Designing a minibinder against a DUF2087 protein

The target is a DUF2087 domain-containing protein from a Bacillota bacterium, and the sequence used may be one domain of it.

Target sequence: MMDLLRQELKDYMDSEDRLLVWPCGRRYRDLALEYIASKFETGRSYTLQEVNAIINRFHSFDQAAMLRSELFENGLLDCTSDGSEYWKVGP

Starting binder, 90 residues: SKSLRQKVREELEKLKEEAKESPAMMRAYEKTLAVLDSVKFEEDIPDELYEFLGELLGETPPEDKEAVKELIKSINKVLDRLKKEEREAQ

Predicted starting complex, target first:
Amino acid sequence: MMDLLRQELKDYMDSEDRLLVWPCGRRYRDLALEYIASKFETGRSYTLQEVNAIINRFHSFDQAAMLRSELFENGLLDCTSDGSEYWKVGP
Amino acid sequence: SKSLRQKVREELEKLKEEAKESPAMMRAYEKTLAVLDSVKFEEDIPDELYEFLGELLGETPPEDKEAVKELIKSINKVLDRLKKEEREAQ
């Protein structure tokens, strides 16, 4: 799971498991979001600060807010209406 | 005193001078500087450059990927530092 996504994204990654860029094209952008989502645990609640910390561990172009929004819009994370809790959307 | 555009330009020129022995990195820095100059509004500079770097890496041939990835690491660090400085100066 994680290794397959890492391998598919190899040309967009550094040696520290971070995305170097927001990839060009929908296919690689979808893979990048799946990769970042794979770093979240199912059944766990996160604060906004914790979500940003995880996202920032796995990319290096200072776009945590954009990536968090993309994760939400693509149904990979969900949150309360006031943004106080985030969680990974199943399976 | 110095605008964000001027700060980014100075850092990119310094990085380019350090990379002058790599034709692939030199060309990549020159393209990056051209994009910087093309951005109409200063507040759009970081996002426009991030988008360009994604296009650049996607179009980079395999033999040049590692050099261009090192260039992108350096540029990302510069942009991150300068964005933080701009926020703190507000």
């Amino acid at each position: 799971m994680m290794d397959l996504l890492r391998q598919e994204l190899k040309d967009y990654m550094d040696s520290e498991d971070r995305l170097l860029v927001w990839p060009c094209g929908r296919r690689y952008r979808d893979l990048a979001l799946e990769y970042i989502a794979s770093k979240f645990e199912t059944g766990r609640s996160y604060t906004l600060q914790e979500v940003n910390a995880i996202i920032n561990r796995f990319h290096s172009f200072d776009q945590a807010a954009m990536l968090r929004s993309e994760l939400f819009e693509n149904g990979l994370l969900d949150c309360t209406s006031d943004g106080s809790e985030y969680w990974k959307v199943g399976p | 005193s110095k605008s964000l555009r001027q700060k980014v330009r100075e850092e990119l020129e310094k990085l380019k001078e350090e990379a002058k022995e790599s034709p692939a990195m030199m060309r990549a820095y020159e393209k990056t500087l051209a994009v910087l100059d093309s951005v109409k509004f200063e507040e759009d500079i970081p996002d426009e450059l991030y988008e360009f770097l994604g296009e650049l890496l996607g179009e980079t041939p395999p033999e040049d990927k590692e050099a261009v990835k090192e260039l992108i690491k350096s540029i990302n660090k510069v942009l991150d530092r300068l964005k933080k400085e701009e926020r703190e100066a507000q």

The site consists mostly of target loop residues: Asp11, Tyr12 and Met13; Leu20, Val21, Trp22 and Cys24; and Ser60, Phe61, Asp62 and Gln63. Target helices contribute Lys10 and Arg29. The binder faces this surface with its helices 3 and 4.

All structures here are computer models, and the effects on binding are predicted from their interfaces, not measured. Each round makes one or more changes to the binder and compares the result with the current lead, the best design so far, which at first is the starting binder.

1. Problem: Glu55, in helix 3, rests against target Cys24. What does Glu55→Pro do? Solution: The change is predicted to be severely damaging, and the binder can no longer be placed reliably on the target. Proline lacks the backbone NH that a helix uses for hydrogen bonding, so it probably distorts helix 3. Glu55 stays.

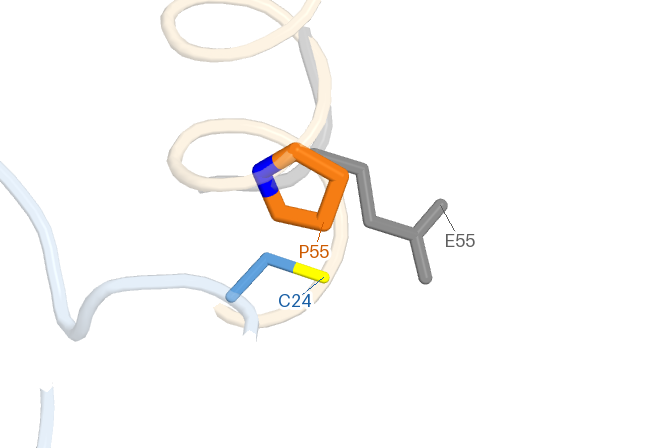
Glu55→Pro beside target Cys24, with the variant laid onto the earlier pose, the old side chain in gray, the new one in orange and the target in blue. Only one of the repeated predictions is pictured each time, with dashes for its possible hydrogen bonds; the discussion ignores those that don't recur across predictions.

2. Problem: Lys69, in helix 4, hydrogen-bonds to the backbone of target Lys10 and Met13 and lies against target Leu20. How does Lys69→Leu fare? Solution: Predicted binding is weaker, so the change is dropped. Leucine meets target Val21 in a shifted pose. Some contacts appear, including a salt bridge from binder Lys65 to target Asp11, but hydrogen bonds to target Phe61 and Gln63 disappear. The lysine's amino group, which leucine cannot replace, likely helps to position the binder.

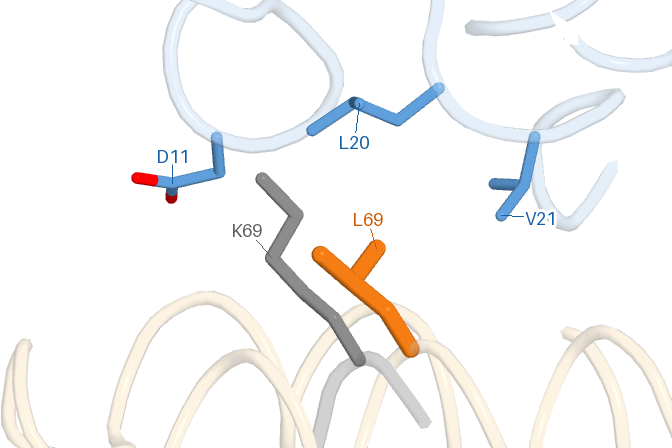
Lys69→Leu with target Asp11, Leu20 and Val21, the old binder laid onto the new pose.

3. Problem: In helix 4, Lys73 touches target Leu20, while Lys83 forms a salt bridge with target Asp62 and a hydrogen bond to its backbone. What follows from Lys73→Pro + Lys83→Glu? Solution: The modelled interaction gets much weaker, with no dependable binding arrangement, and the pair is discarded. Proline may bend the helix and glutamate may repel target Asp62, but their effects cannot be separated.

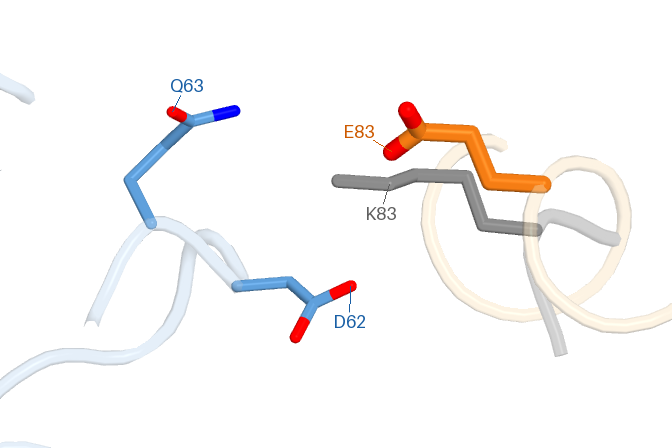
Lys83→Glu with target Asp62 and Gln63.

4. Problem: Tyr50, in helix 3, lies against target Phe61 and Gln63 and hydrogen-bonds to the backbone of the former. What is the effect of Tyr50→Gln? Solution: It is predicted to be tolerated, without displacing the current lead. Glutamine still touches target Phe61, although the tyrosine's other contacts go, as does the hydrogen bond from binder Lys83 to target Asp62. In this design, an aromatic ring seems dispensable here.

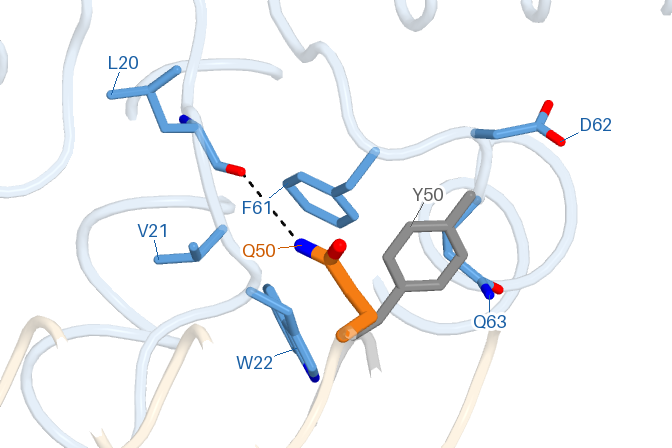
Tyr50→Gln among target residues including Trp22, Phe61 and Gln63.

5. Problem: Binder Lys69 bonds to the backbone of target Lys10 and Met13. Further along helix 4, Asn76 bonds to the backbone of target Leu20 and Ser60 and sits against target Ser60 and Phe61. What happens with Lys69→Glu + Asn76→Asp? Solution: Predicted binding is far weaker, no trustworthy pose emerges, and neither change is kept. Both replace hydrogen-bond donors with carboxylates, which probably suit backbone carbonyl oxygens poorly, though either could dominate the loss.

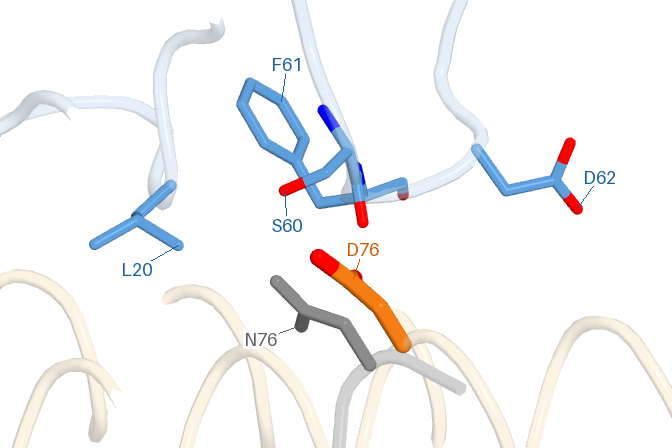
Asn76→Asp with target Leu20, Ser60, Phe61 and Asp62, the variant laid onto the earlier pose.

6. Problem: In helix 3, Asp47 hydrogen-bonds to target Gln63, and Leu57 nestles against target Tyr12 and Val21. How does Asp47→Leu + Leu57→Tyr turn out? Solution: The pair is predicted to be highly damaging and is set aside. Leu47 only grazes target Gln63. Tyr57 touches target Asp11 and Tyr12 and bonds to the former's backbone, but leaves target Val21, while binder Lys69 loses its bond to target Lys10. The lost polar contact, the bulkier ring or both may be responsible.

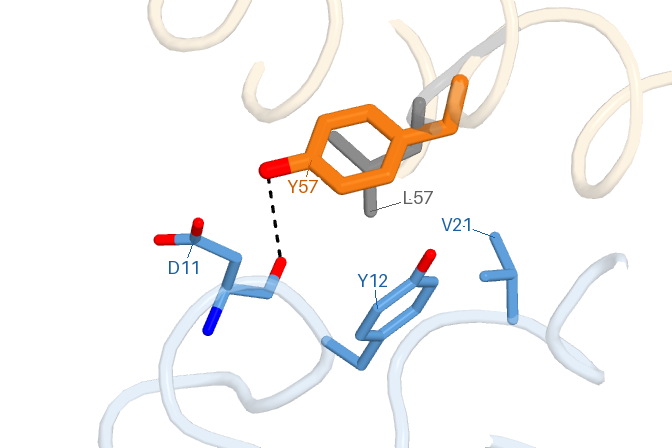
Leu57→Tyr with target Asp11, Tyr12 and Val21.

7. Problem: Binder Lys69 runs past target Leu20 to the backbone of target Lys10 and Met13. What does Lys69→Asn do? Solution: The modelled interaction gets far weaker, and the binder's placement becomes uncertain. Asparagine can donate hydrogen bonds but is short and neutral, which suggests that reach, positive charge or both matter here. Lys69 stays.

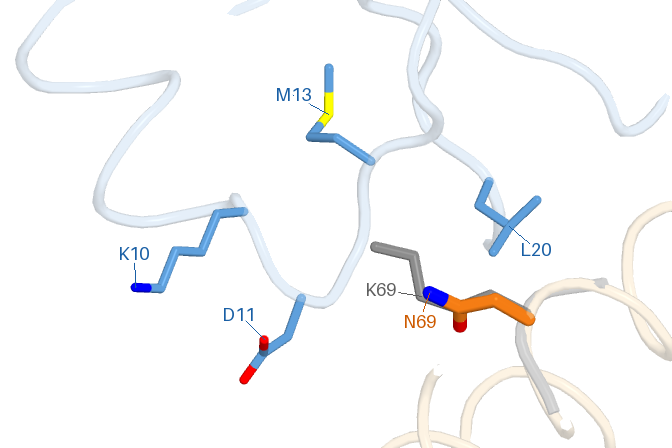
Lys69→Asn with target Lys10, Asp11, Met13 and Leu20.

8. Problem: Arg87, late in helix 4, only brushes target Asp62. What comes of Arg87→Met? Solution: Predicted binding is about the same, and the current lead stands. Methionine makes no lasting contact with the target, and the arginine presumably has little to lose in this design.

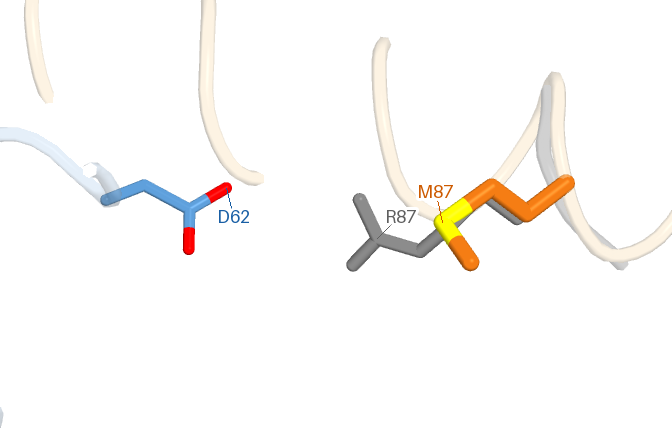
Arg87→Met with target Asp62.

9. Problem: Binder Tyr50 contacts target Phe61 and Gln63, with a hydrogen bond to the former's backbone. How does Tyr50→Lys compare? Solution: The change is predicted to be tolerated but is not adopted. Lysine reproduces those contacts, plausibly because it also offers a long nonpolar stretch ending in a donor. Binder Lys69 gains contact with target Asp11, while binder Asn76 loses its packing against target Ser60 and binder Lys83 its hydrogen bond to target Asp62.

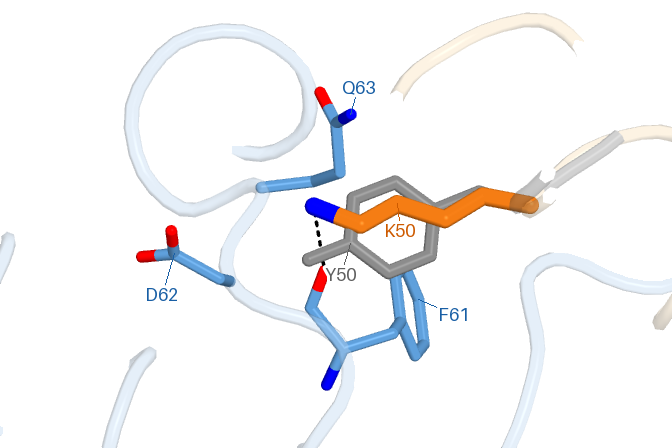
Tyr50→Lys with target Phe61, Asp62 and Gln63.

10. Problem: Binder Asn76 links two target loops through the backbone of Leu20 and Ser60. What is predicted for Asn76→Val? Solution: The modelled interaction gets much weaker, leaving no convincing pose, so Asn76 is retained. Valine's side chain cannot form hydrogen bonds, and its branched shape is less suited to a helix. Both may contribute.

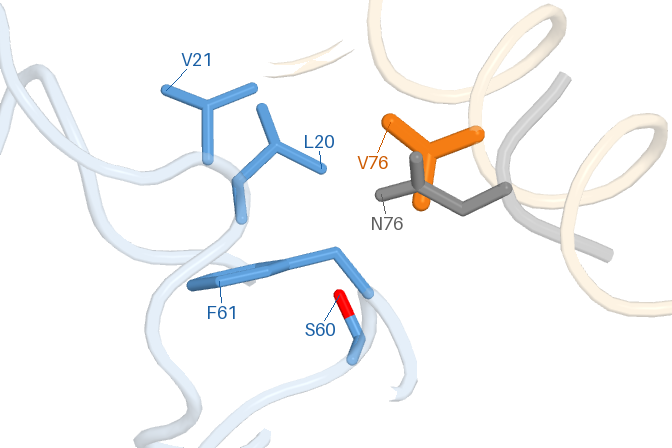
Asn76→Val with target Leu20, Val21, Ser60 and Phe61.

11. Problem: Binder Pro62, at the start of helix 4, has no consistent contact with the target. What does Pro62→Lys do? Solution: It is predicted to be advantageous, and the variant becomes the current lead. Lys62 makes no consistent contact either, but binder Lys69 now rests against target Asp11. The contacts do not clearly explain the gain, though a subtle adjustment of the helix or added positive charge near that aspartate might.

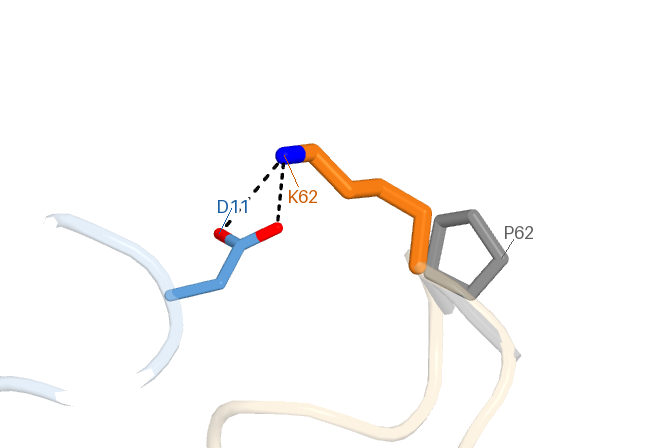
Pro62→Lys with target Asp11.

12. Problem: Neither Pro46 in helix 3 nor Ala67 in helix 4 keeps up any contact with the target. How does Pro46→Phe + Ala67→Ser fare? Solution: Predicted binding is stronger, and both changes are carried forward. Neither new residue engages the target, but contacts along helix 4 rearrange. Binder Asp80 now touches target Asp62, and binder Arg87 takes over the salt bridge to it from binder Lys83, which gains a hydrogen bond to target Gln63. The benefit appears indirect and cannot be assigned to either change.

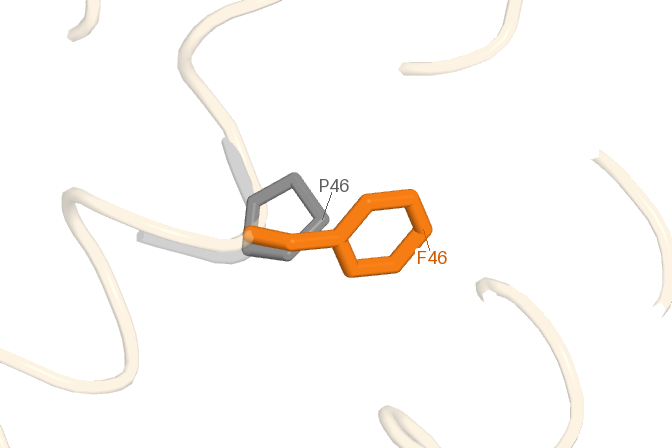
Pro46→Phe, with no target residue near enough to draw.

13. Problem: Asp80, in helix 4, lies against target Phe61 and the similarly charged target Asp62. What is the effect of Asp80→Asn? Solution: The modelled interaction gets stronger, and Asn80 joins the current lead. It keeps both contacts and adds a hydrogen bond to the backbone of target Ser60. An amide of nearly the same shape probably relieves charge repulsion while supplying a donor.

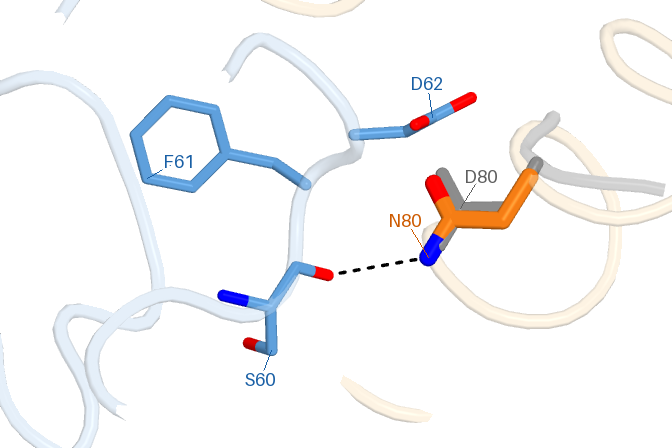
Asp80→Asn with target Ser60, Phe61 and Asp62.

14. Problem: In the current lead, Glu51 of helix 3 forms a salt bridge with target Arg29, and binder Asn76 bonds to the backbone of target Leu20 and Ser60. What follows from Glu51→Asn + Asn76→His? Solution: The pair is predicted to be damaging and is dropped. Asn51 scarcely reaches target Trp22 and Arg29. His76 keeps both hydrogen bonds and leans on target Leu20, which binder Lys73 no longer touches. The missing salt bridge or crowding by the ring could each account for the decline.

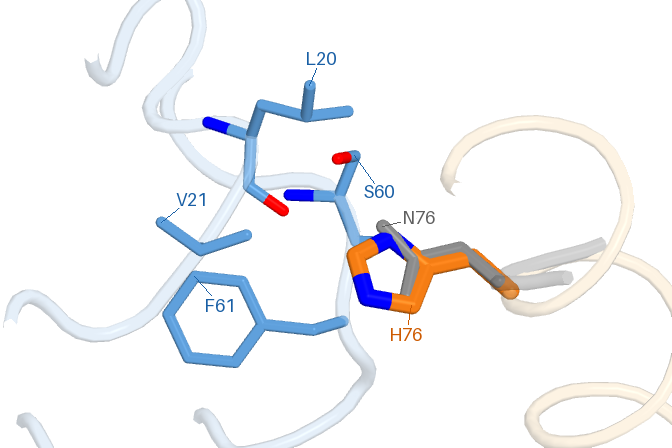
Asn76→His with target Leu20, Val21, Ser60 and Phe61.

15. Problem: Binder Glu55 still sits against target Cys24. What happens with Glu55→Thr? Solution: Predicted binding is essentially unchanged, and Glu55 remains. Threonine hardly reaches the cysteine, so that contact seems to matter little. This supports helix distortion as the explanation for proline's effect in round 1.

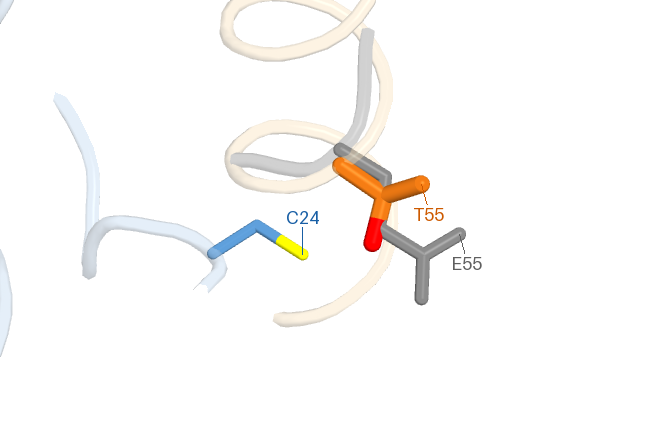
Glu55→Thr with target Cys24.

16. Problem: Binder Leu57 contacts target Tyr12 and Val21. How does Leu57→Val turn out? Solution: The change is predicted to be tolerated, leaving the current lead in place. Valine keeps both contacts and also touches target Asp11. A smaller aliphatic side chain apparently covers this nonpolar patch about as well.

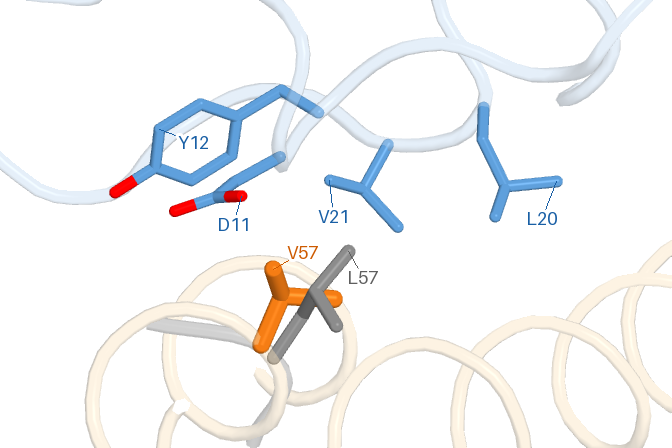
Leu57→Val with target Asp11, Tyr12, Leu20 and Val21.

17. Problem: Binder Tyr50 now lies against target Phe61 and Gln63 without its earlier hydrogen bond. What does Tyr50→Lys do in this setting? Solution: The modelled interaction gets weaker, so tyrosine stays. Lysine touches both residues and bonds to the backbone of target Phe61. However, binder Asn80 loses contact with that phenylalanine, and binder Lys83 loses its hydrogen bonds to target Asp62 and Gln63. The change tolerated in round 9 seems to disturb a network that has developed since.

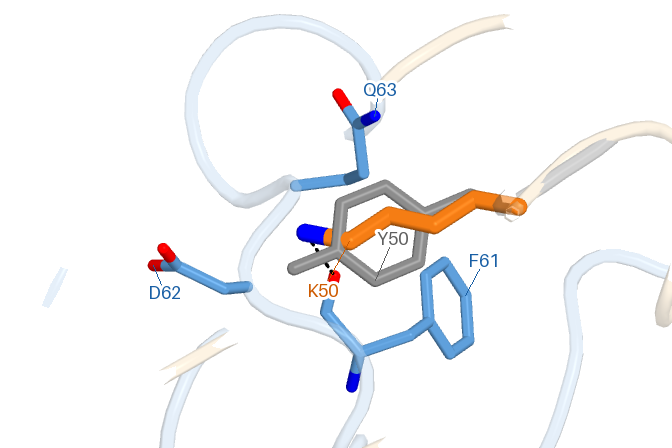
Tyr50→Lys beside target Phe61, Asp62 and Gln63.

18. Problem: Ile72, in helix 4, rests on target Leu20 and Val21. What comes of Ile72→Tyr? Solution: Predicted binding is weaker, and the change is not kept. Tyrosine touches the same residues, but binder Lys73 parts from target Leu20. The larger, more polar ring probably fits this hydrophobic spot less neatly.

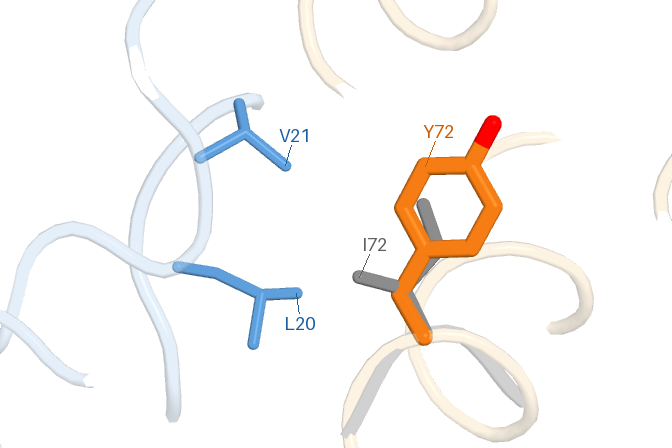
Ile72→Tyr with target Leu20 and Val21.

19. Problem: Binder Asn76 and Asn80 both touch target Phe61 and bond to the backbone of target Ser60, and Asn76 also bonds to that of target Leu20. How does Asn76→Tyr + Asn80→His fare? Solution: The pair is predicted to be severely damaging and is discarded. Tyr76 lies against target Leu20, Ser60 and Phe61 but bonds only to the leucine's backbone. His80 keeps its hydrogen bond but loses its packing. Binder Lys73 leaves target Leu20, and binder Lys83 trades its bond to target Gln63 for a salt bridge with target Asp62. The rings may be too bulky here, though their separate effects are unknown.

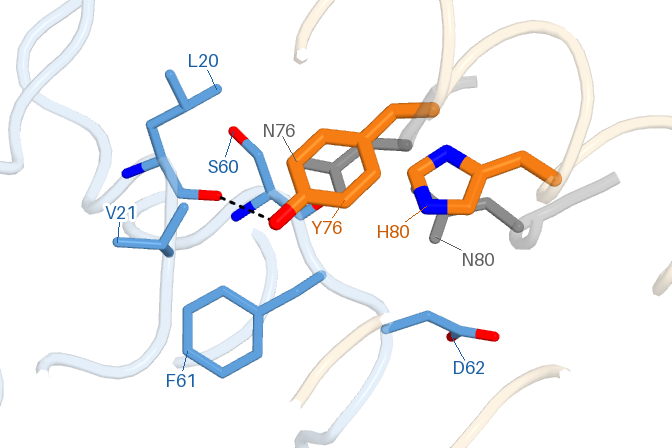
Asn76→Tyr + Asn80→His with target Leu20, Val21, Ser60, Phe61 and Asp62.

The best design overall comes from round 13 and carries Pro46→Phe + Pro62→Lys + Ala67→Ser + Asp80→Asn. Its predicted binding is far stronger than the starting binder's, and its interface is modelled with confidence.

Final sequence: SKSLRQKVREELEKLKEEAKESPAMMRAYEKTLAVLDSVKFEEDIFDELYEFLGELLGETPKEDKESVKELIKSINKVLNRLKKEEREAQ

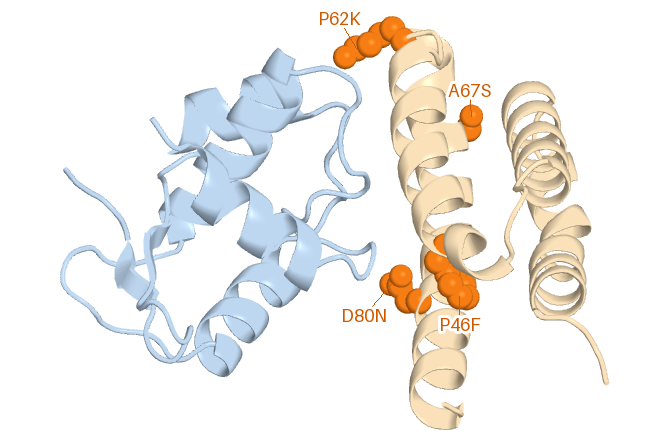
The final complex, with the target in pale blue, the binder in pale orange and the side chains that differ from the start as orange spheres.

Against this target, the predictions favor a binder that offers hydrogen bonds to exposed backbone, chiefly from helix 4. Binder position 69 does best with a long, positive lysine reaching target Lys10 and Met13. Compact asparagines suit position 76, which bridges target Leu20 and Ser60, and position 80, which bonds to target Ser60 without setting a negative charge beside target Asp62. Binder Lys83 and Arg87 engage that aspartate in the final model, although their individual worth there is untested.

Around these bonds, the models favor modest aliphatic side chains: isoleucine at binder position 72 over target Leu20 and Val21, and leucine or valine at 57 against target Tyr12 and Val21. Tyrosine is preferred to lysine at binder position 50 in the improved design, while 55 accepts threonine. The links from binder Asp47 to target Gln63 and from binder Glu51 to target Arg29 look worth preserving, though both are altered only in paired changes. Binder residues outside the contact surface can also help, as Lys62 and the Phe46 and Ser67 pair suggest.

The predictions argue against proline within the contacting helices, against shorter or nonpolar replacements for binder Lys69, and against removing the donor at binder position 76. They also disfavor acidic side chains facing target Asp62 and a bulky ring at binder position 72, with less certain evidence from paired changes against rings at 57, 76 and 80.